# Side-chain swaps in a minibinder against FliS

A lone tryptophan, the only one in its chain, lies on the helical surface of FliS that this minibinder is modelled to cover. FliS, here from Bacillota, is a flagellar export chaperone. All structures and changes in binding described below are predictions from a computational model of the interface, and none is measured.

Target sequence: MNDPYKNYKDNSINTMTRGEQLILLLDKAVQRLTIVSLMMEDGNFTEAIINLNKTRDIFNYLMACLDKKFEFATDLLQLYSFINAEIVKAAGKKDKTAIDNLIPIVIELRDTWKEAEKLARINK

Starting binder: MTEEEIIKFLLNHINTIISIVDEQIKDAKEKGTASEETIKRLEELKAILESIAEYLKKGDYEAFLL

A model of the two together, with the target as the first chain:
């Protein structure tokens, strides 16, 4: 019942690299922000805020995963923190434009991680 | 594919984000309704992205994977 789904889920997570997991999370963030934009256009702010909170959870997780002893990790922490702050402000103001402005930024960030993961595979 | 070619691809992506932010700053200024705080926050984001681009130029891309 729950056992086959748990085993499948556990095996998928165990076979993904850290880079692949990061890309999946950023892709989920893009999907949620896109849905939020549509929900806000329809006036469905209750469901939009729920999805924004789930998006914040993604960026909170990304910040928690950073190894802060690397100097470059500080810049990434600042970037993820900025995105979360914009999500909080957009949720409070019901600001669709702020969400629409974030979407292309998160898309390019995802694509940046895709190139970084590709580089890690080539050099391994 | 060389390390230099891969770094170039990563820089292109970061520079694309910087260009997107620049357009948002320009648009906010043209509308004349954006607060000084909003423009300052966008300029702070641009500075963060420029710092990331600088580290990539030094070949320090492994931090993206950590």
């Amino acid at each position: 019942m729950n056992d086959p789904y748990k085993n499948y889920k556990d095996n998928s997570i165990n076979t993904m690299t850290r880079g692949e997991q990061l890309i999946l999370l950023l892709d989920k963030a893009v999907q949620r922000l896109t849905i939020v934009s549509l929900m806000m256009e329809d006036g469905n702010f209750t469901e939009a805020i729920i999805n924004l909170n789930k998006t914040r959870d993604i960026f909170n997780y990304l910040m928690a995963c950073l190894d802060k002893k690397f100097e470059f990790a500080t810049d990434l922490l600042q970037l993820y923190s900025f995105i979360n702050a914009e999500i909080v402000k957009a949720a409070g103001k019901k600001d669709k434009t702020a969400i629409d402005n974030l979407i292309p930024i998160v898309i390019e960030l995802r694509d940046t991680w895709k190139e970084a993961e590709k580089l890690a595979r080539i050099n391994k | 594919m060389t390390e230099e070619e891969i770094i170039k691809f990563l820089l292109n992506h970061i520079n694309t984000i910087i260009s997107i932010v620049d357009e948002q700053i320009k648009d906010a200024k043209e509308k004349g309704t954006a607060s000084e705080e909003t423009i300052k926050r966008l300029e702070e984001l641009k500075a963060i992205l420029e710092s990331i681009a600088e580290y990539l130029k030094k070949g320090d891309y492994e931090a993206f994977l950590l």

The binder has two helices followed by a loop. At the start, helix 1 lies along the target from Asn101 to Leu119, helix 2 crosses the stretch from Glu71 to Glu86, and the loop reaches the tryptophan, Trp113. Each step applies one or two script-chosen swaps to the incumbent, the best design so far. All swaps are in the binder, and residues numbered above 66 always belong to the target.

## Step 1: Y55H

Tyr55, in binder helix 2, hydrogen-bonds to target Glu71 and rests against Glu71 and Phe72. With Y55H, the modelled complex seems much more tightly bound, and the variant becomes the incumbent. His55 keeps the Phe72 contact but hydrogen-bonds to Asp75. The shorter ring plausibly places a donor near that carboxylate while still offering a flat face to the phenylalanine.

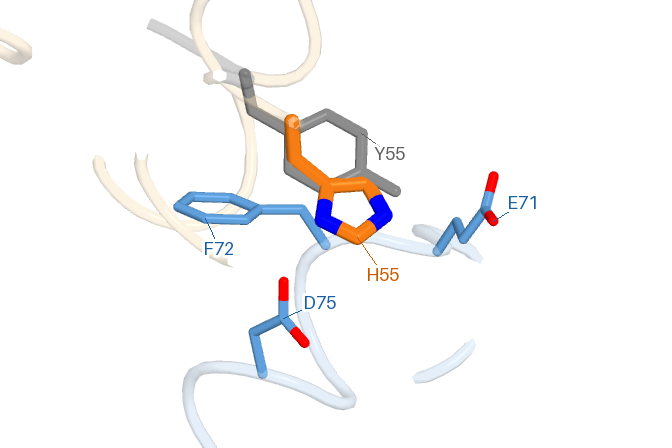
Y55H, with the old side chain in gray, the new one in orange, and target Glu71, Phe72 and Asp75 in blue. Here and below, any dashes link polar atoms that lie close in one sampled model; some don't hold up in repeat predictions, and the text doesn't count them.

## Step 2: L45Y and E62T

Leu45 of helix 2 leans on target Phe82, and Glu62 of the loop on Phe70. The model suggests that L45Y with E62T leaves affinity far lower than before, so the pair is dropped. No reliable bound arrangement emerges. A bulky, hydroxyl-bearing ring may not fit where leucine does, though the loop swap could also contribute.

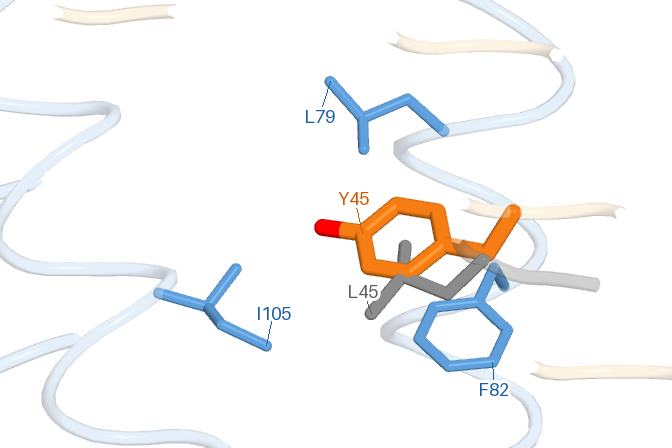
L45Y beside target Leu79, Phe82 and Ile105.

## Step 3: I6F and D27N

In helix 1, Ile6 touches target Leu119 and Asn123, while Asp27 has no lasting partner. Carrying I6F and D27N, the binder is improved in predicted binding, and both swaps are kept.

Phe6 settles on Ala116, and Asn27 stays clear of the target. Binder Phe9 gains Thr112 and Ala116, and His13 adds a hydrogen bond to Thr112, although Ser51 loses its bond to Asp75. Alanine's small side chain may leave room for the ring, but the removal of a charge at position 27 could matter too.

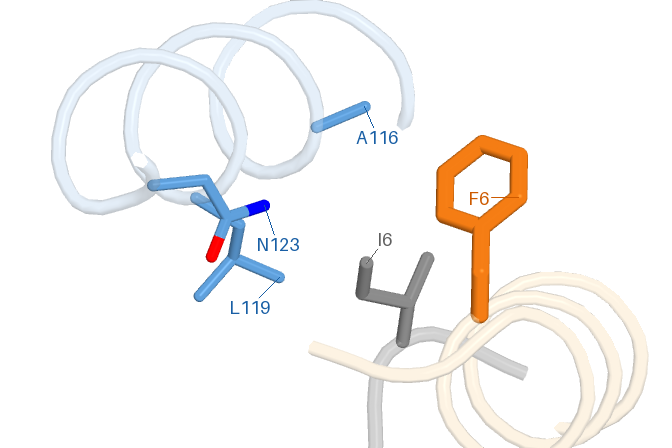
I6F beside target Ala116, Leu119 and Asn123.

## Step 4: E44K and E62A

Glu44 of helix 2 lies against target Phe82, and Glu62 now has no persistent contact. E44K with E62A probably leaves the binder holding the target far less tightly in the model, and the incumbent stands. Lys44 finds no regular partner, Ala62 touches Phe70, and binder Phe9 loses most of its packing. Replacing two acids shifts the charge considerably, which may be unwelcome near target Lys89.

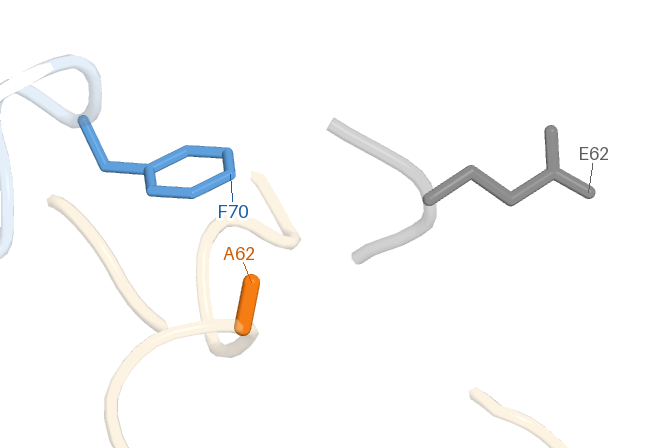
E62A near target Phe70, with the old binder laid onto the new pose.

## Step 5: Q24R and L45M

Gln24 of helix 1 rests on target Asn101 and hydrogen-bonds to its backbone, while Leu45 meets Phe82. With Q24R and L45M, the complex seems far more loosely bound in the prediction, and neither is retained. The model cannot place this variant with confidence. Arginine may be too long to reproduce the backbone bond, or flexible methionine may support Phe82 less well than leucine.

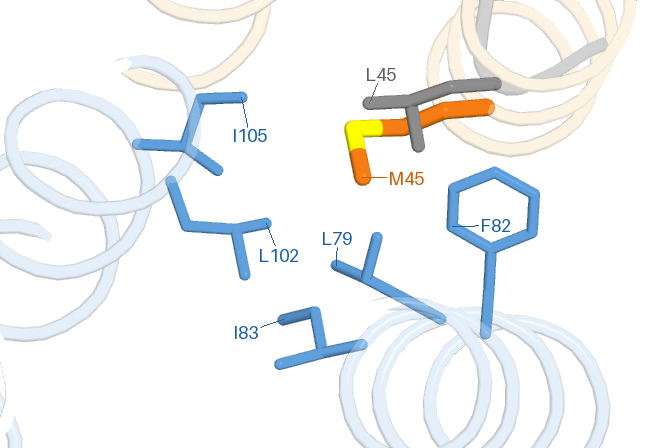
L45M among target Leu79, Phe82, Ile83, Leu102 and Ile105.

## Step 6: I20V and I52R

Ile20 of helix 1 covers target Pro104, and Ile52 of helix 2 contacts Phe72 and Asp75. The model suggests that I20V with I52R leaves affinity much lower, and the incumbent is unchanged. The binding geometry becomes uncertain. Valine offers less nonpolar surface, and arginine brings a charge into a packed position, perhaps at a cost that nearby Asp75 cannot repay.

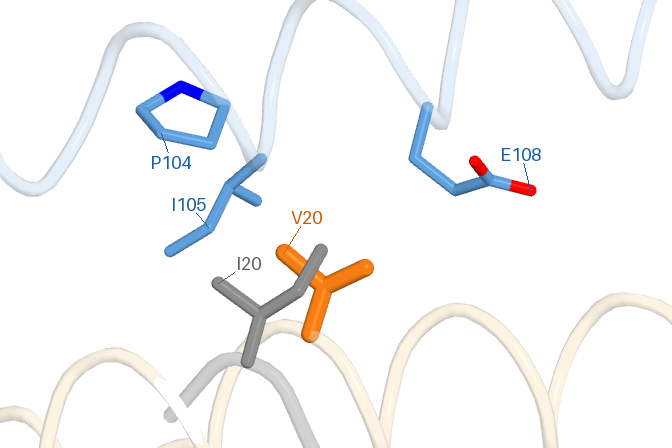
I20V beside target Pro104, Ile105 and Glu108.

## Step 7: I25L

Ile25, in helix 1, makes no sustained contact with the target. Carrying I25L, the binder is severely impaired in predicted binding, and the swap is discarded. Leu25 is equally detached from the target, so the contacts do not explain the result. The altered branching might disturb packing within the binder.

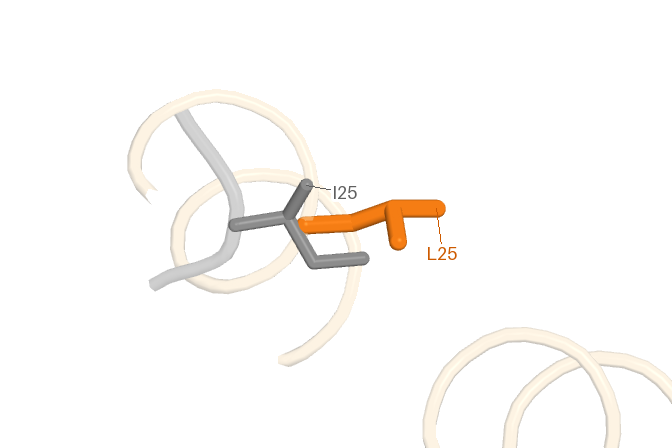
I25L, with no target residue close enough to be drawn.

## Step 8: L10I

Leu10 of helix 1 reaches target Phe72 and Trp113. L10I probably leaves the binder attached less tightly in the model, so the incumbent stays. Ile10 touches Thr112 in place of the aromatic pair, and binder Phe9 loses Thr112. Branching closer to the backbone may shorten the reach of position 10 and crowd the neighboring ring.

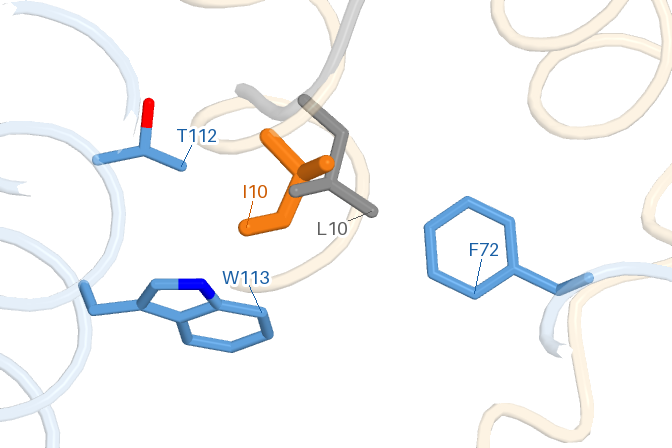
L10I beside target Phe72, Thr112 and Trp113.

## Step 9: I48N and I52R

In helix 2, Ile48 lies on target Gln78 and Phe82, and Ile52 on Phe72 and Asp75. With I48N and I52R, the computed complex seems much more loosely bound, and the pair is set aside. No dependable pose is found, as in step 6, which also includes Arg52. That casts suspicion on the arginine without isolating it, since Asn48 also removes hydrophobic surface.

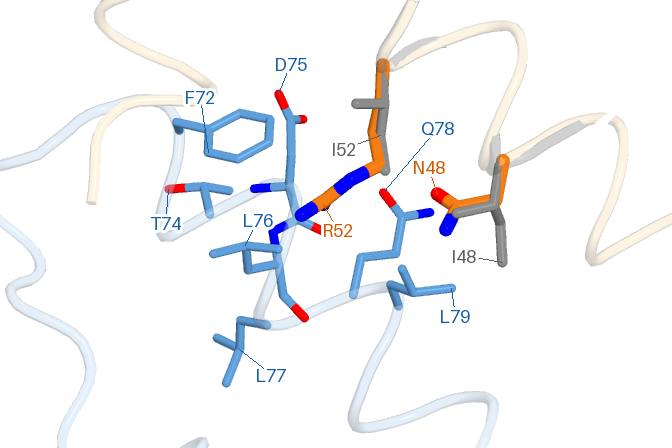
I48N and I52R near target Phe72, Asp75, Gln78 and Leu79, with the variant laid onto the earlier design's pose.

## Step 10: F6I and E44K

Binder Phe6 sits on target Ala116, and Glu44 on Phe82. The model suggests that F6I with E44K leaves affinity lower than before, and neither swap is kept. Ile6 returns to Leu119 and Asn123, the gains made by Phe9 and His13 in step 3 disappear, and Lys44 again lacks a partner. This fits a benefit from Phe6, a penalty from Lys44, or both.

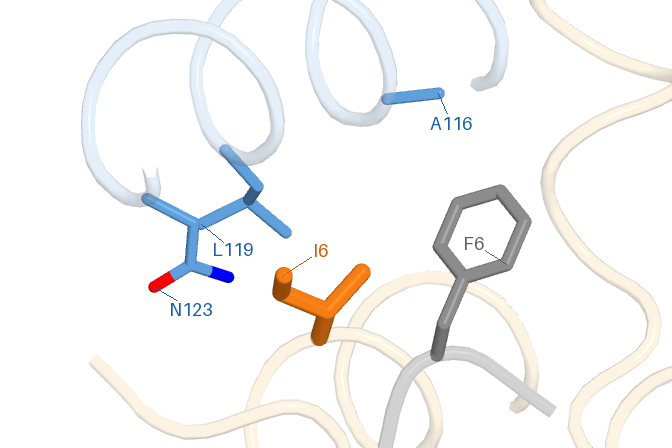
F6I beside target Ala116, Leu119 and Asn123.

## Step 11: F9L and I52L

Phe9 of helix 1 spreads over target Thr112, Glu115, Ala116 and Leu119, while Ile52 meets Phe72 and Asp75. Carrying F9L and I52L, the binder is essentially unchanged in predicted binding, and the incumbent holds. Leu9 retains Glu115 and Ala116, and Leu52 retains Asp75. Binder Phe6 now reaches Phe72 and Trp113, which may compensate for the packing lost.

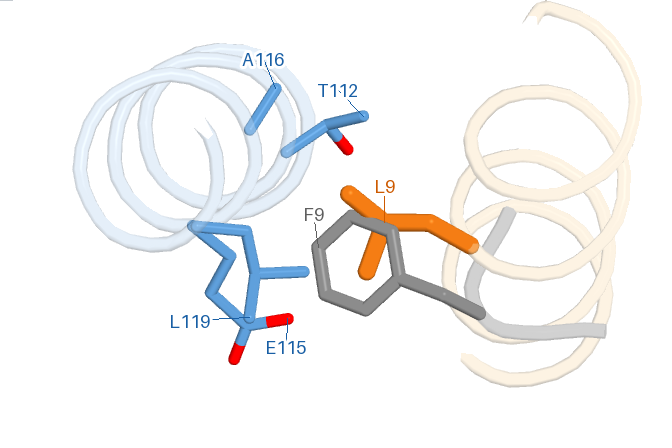
F9L beside target Thr112, Glu115, Ala116 and Leu119.

## Step 12: H55K

Binder His55 lies against target Asp75 and hydrogen-bonds to it. H55K probably leaves the modelled binder gripping the target far less tightly, so histidine stays. Lys55 forms a salt bridge with Asp75 and touches Phe72, but in helix 1 Phe9 loses packing and His13 loses its bond to Thr112. An exposed ion pair on a flexible chain may be worth less than a compact, well-placed ring.

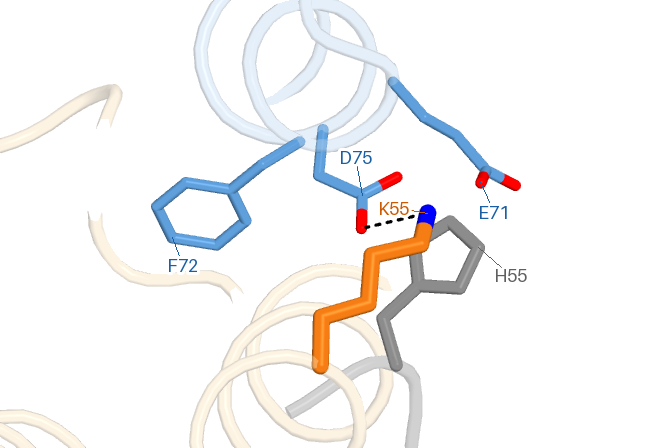
H55K beside target Glu71, Phe72 and Asp75.

## Step 13: F9K and L10I

Binder Phe9 covers target Thr112, Glu115, Ala116 and Leu119, and Leu10 touches Phe72 and Trp113. With F9K and L10I, the predicted complex seems more tightly bound, and this variant becomes the incumbent.

Lys9 lies on Leu119, while Ile10 takes over Glu115 and Ala116. Binder Phe6 gains Leu119, and His13 gains Asp111 and Glu115 while losing its bond to Thr112. Because L10I alone is unfavorable in step 8, its effect appears to depend on its neighbor. Removing the ring may free space for isoleucine, and lysine may suit the acidic surroundings, although no salt bridge appears.

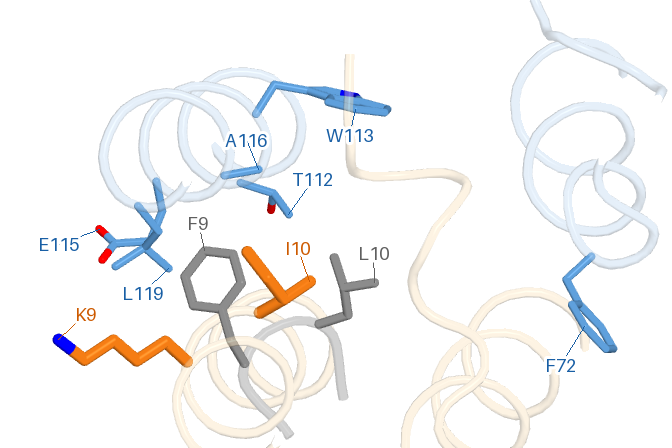
F9K and L10I near target Phe72, Thr112, Trp113, Glu115, Ala116 and Leu119.

## Step 14: A63K

Ala63, in the binder's loop, only grazes target Phe72, Leu76 and Trp113. The model suggests that A63K leaves affinity lower than before, and the swap is not adopted. Lys63 lies against Phe70 instead. A long, charged side chain may be hard to accommodate by the hydrophobic patch, forcing the loop to shift.

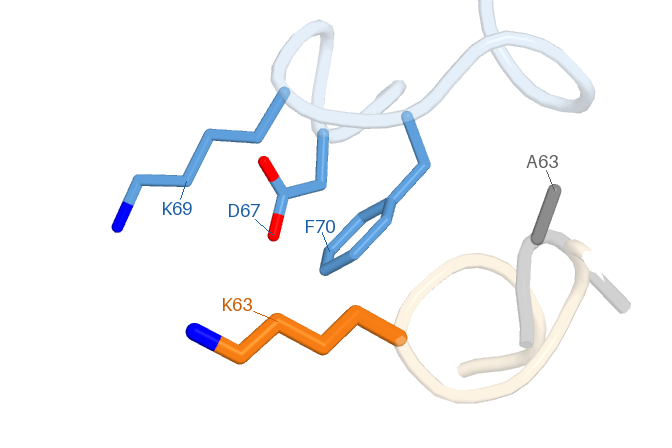
A63K near target Asp67, Lys69 and Phe70, with the old binder laid onto the new pose.

## Step 15: I48S and S51E

In helix 2, Ile48 contacts target Gln78, Leu79 and Phe82, and Ser51 hydrogen-bonds to Asp75. Carrying I48S and S51E, the binder is impaired in predicted binding, and the incumbent remains. Both new residues touch Asp75, but neither hydrogen-bonds to it, and His55 loses its bond as well. Reduced hydrophobic cover and repulsion between carboxylates are both plausible causes.

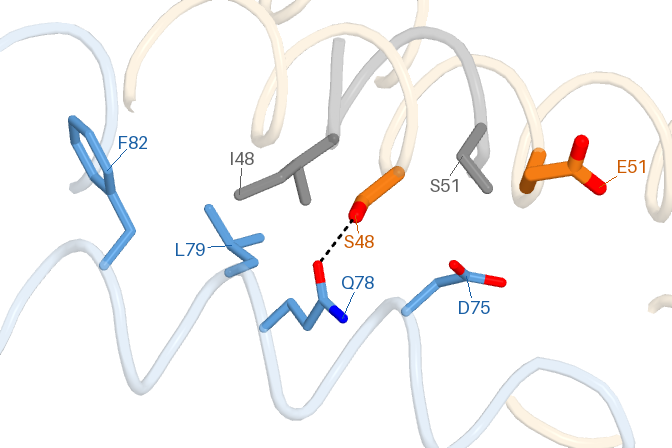
I48S and S51E beside target Asp75, Gln78, Leu79 and Phe82.

## Step 16: I20W

Binder Ile20 rests on target Pro104. I20W probably leaves the binder far less tightly attached in the model, and isoleucine is retained. Trp20 touches Asn101 as well as Pro104. Along the same helix, Lys9 trades Leu119 for a salt bridge with Glu115, Ile10 loses Ala116, and His13 loses Thr112. The large indole may wedge helix 1 out of position.

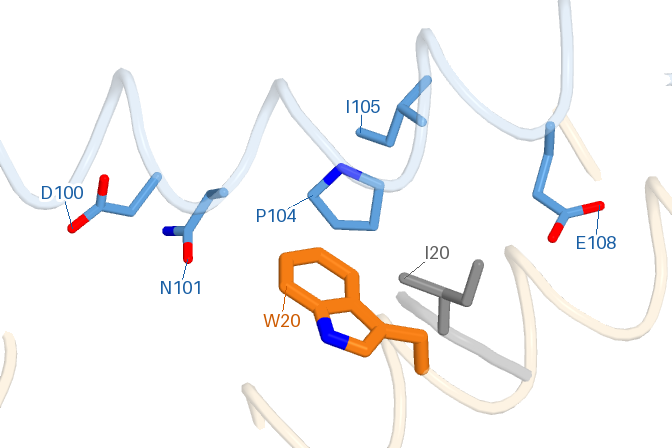
I20W beside target Asn101, Pro104, Ile105 and Glu108.

## Step 17: M1A and D60W

Binder Met1 lies on target Leu119 and Asn123, with a backbone hydrogen bond to Asn123, and Asp60 of the loop touches Phe72. With M1A and D60W, the computed complex seems more loosely bound, so both are dropped. Ala1 has no stable contact, Lys9 leaves Leu119, and Trp60 meets Glu71 and Phe72. The added aromatic surface may fail to offset the loss of the terminal anchor.

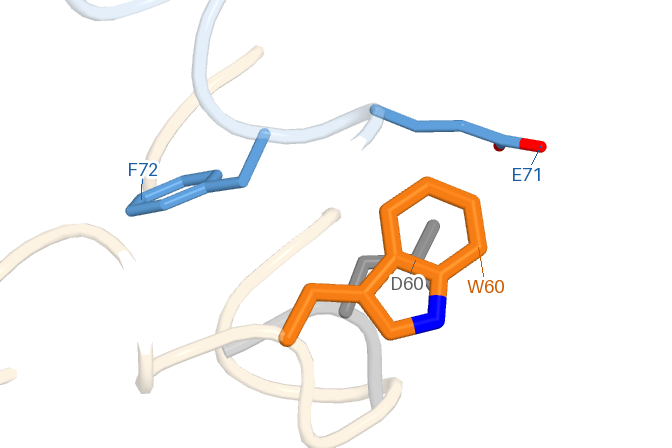
D60W beside target Glu71 and Phe72.

## Step 18: E62N

Glu62, in the binder's loop, rests on target Phe70. The model suggests that E62N leaves affinity about where it was, and the incumbent is kept. Asn62 makes the same contact, which implies that this position does not need a negative charge.

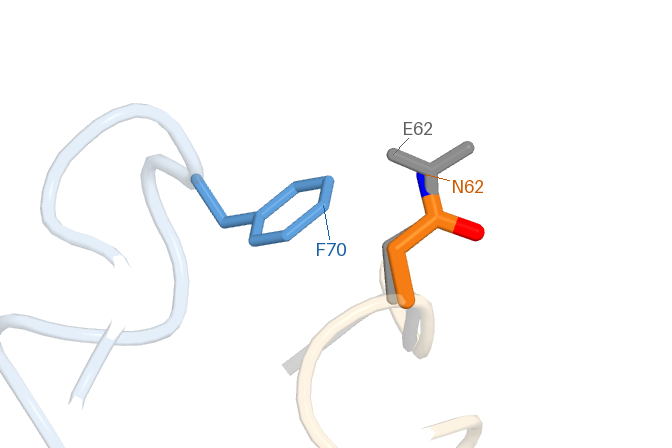
E62N beside target Phe70.

## The resulting design

The best design overall is that of step 13, carrying I6F, F9K, L10I, D27N and Y55H. It is predicted to bind far better than the starting binder, with a confidently modelled interface.

Final binder: MTEEEFIKKILNHINTIISIVDEQIKNAKEKGTASEETIKRLEELKAILESIAEHLKKGDYEAFLL

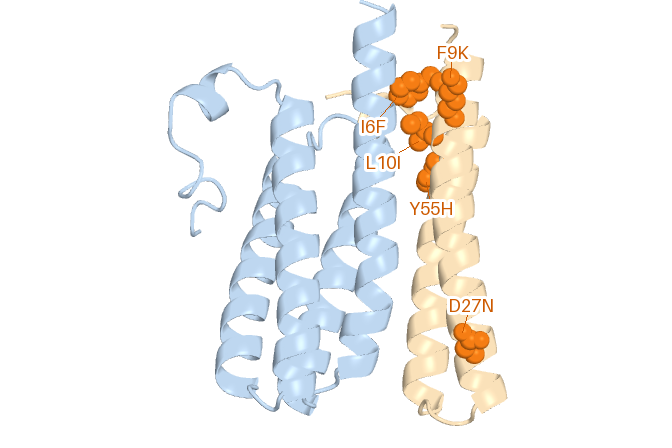
The whole final complex, with the target in pale blue, the binder in pale orange, and side chains that differ from the start as orange spheres.

## What FliS wants from a binder

Along helix 1, the predictions favor nonpolar cover for target Ala116 and Leu119, supplied by Phe6 and Ile10 with Lys9 between them. Positions 9 and 10 are best chosen together. Position 20 suits a medium aliphatic residue over Pro104. His13 and Gln24 provide hydrogen bonds to Glu108 and the Asn101 backbone, though neither is varied on its own.

Along helix 2, the predictions favor aliphatic residues at 45, 48 and 52 against the target surface from Asp75 to Phe82, mostly on the evidence of paired swaps. The clearest preference is for histidine over tyrosine or lysine at 55, beside Phe72 and Asp75. Binder Ser51 also bonds to Asp75, Glu37 and Arg41 pair with Lys89 and Glu86, and Phe64 covers Trp113, but their individual contributions are untested.

The predictions disfavor tryptophan at 20, lysine at 55 or 63, and leucine at 25 even though it lies off the interface. Lys44, Arg52 and polar residues at 48 appear only in paired swaps, always with weaker computed binding. On this surface, the model tends to favor side chains that preserve the seating of both helices over those that simply add bulk or a salt bridge.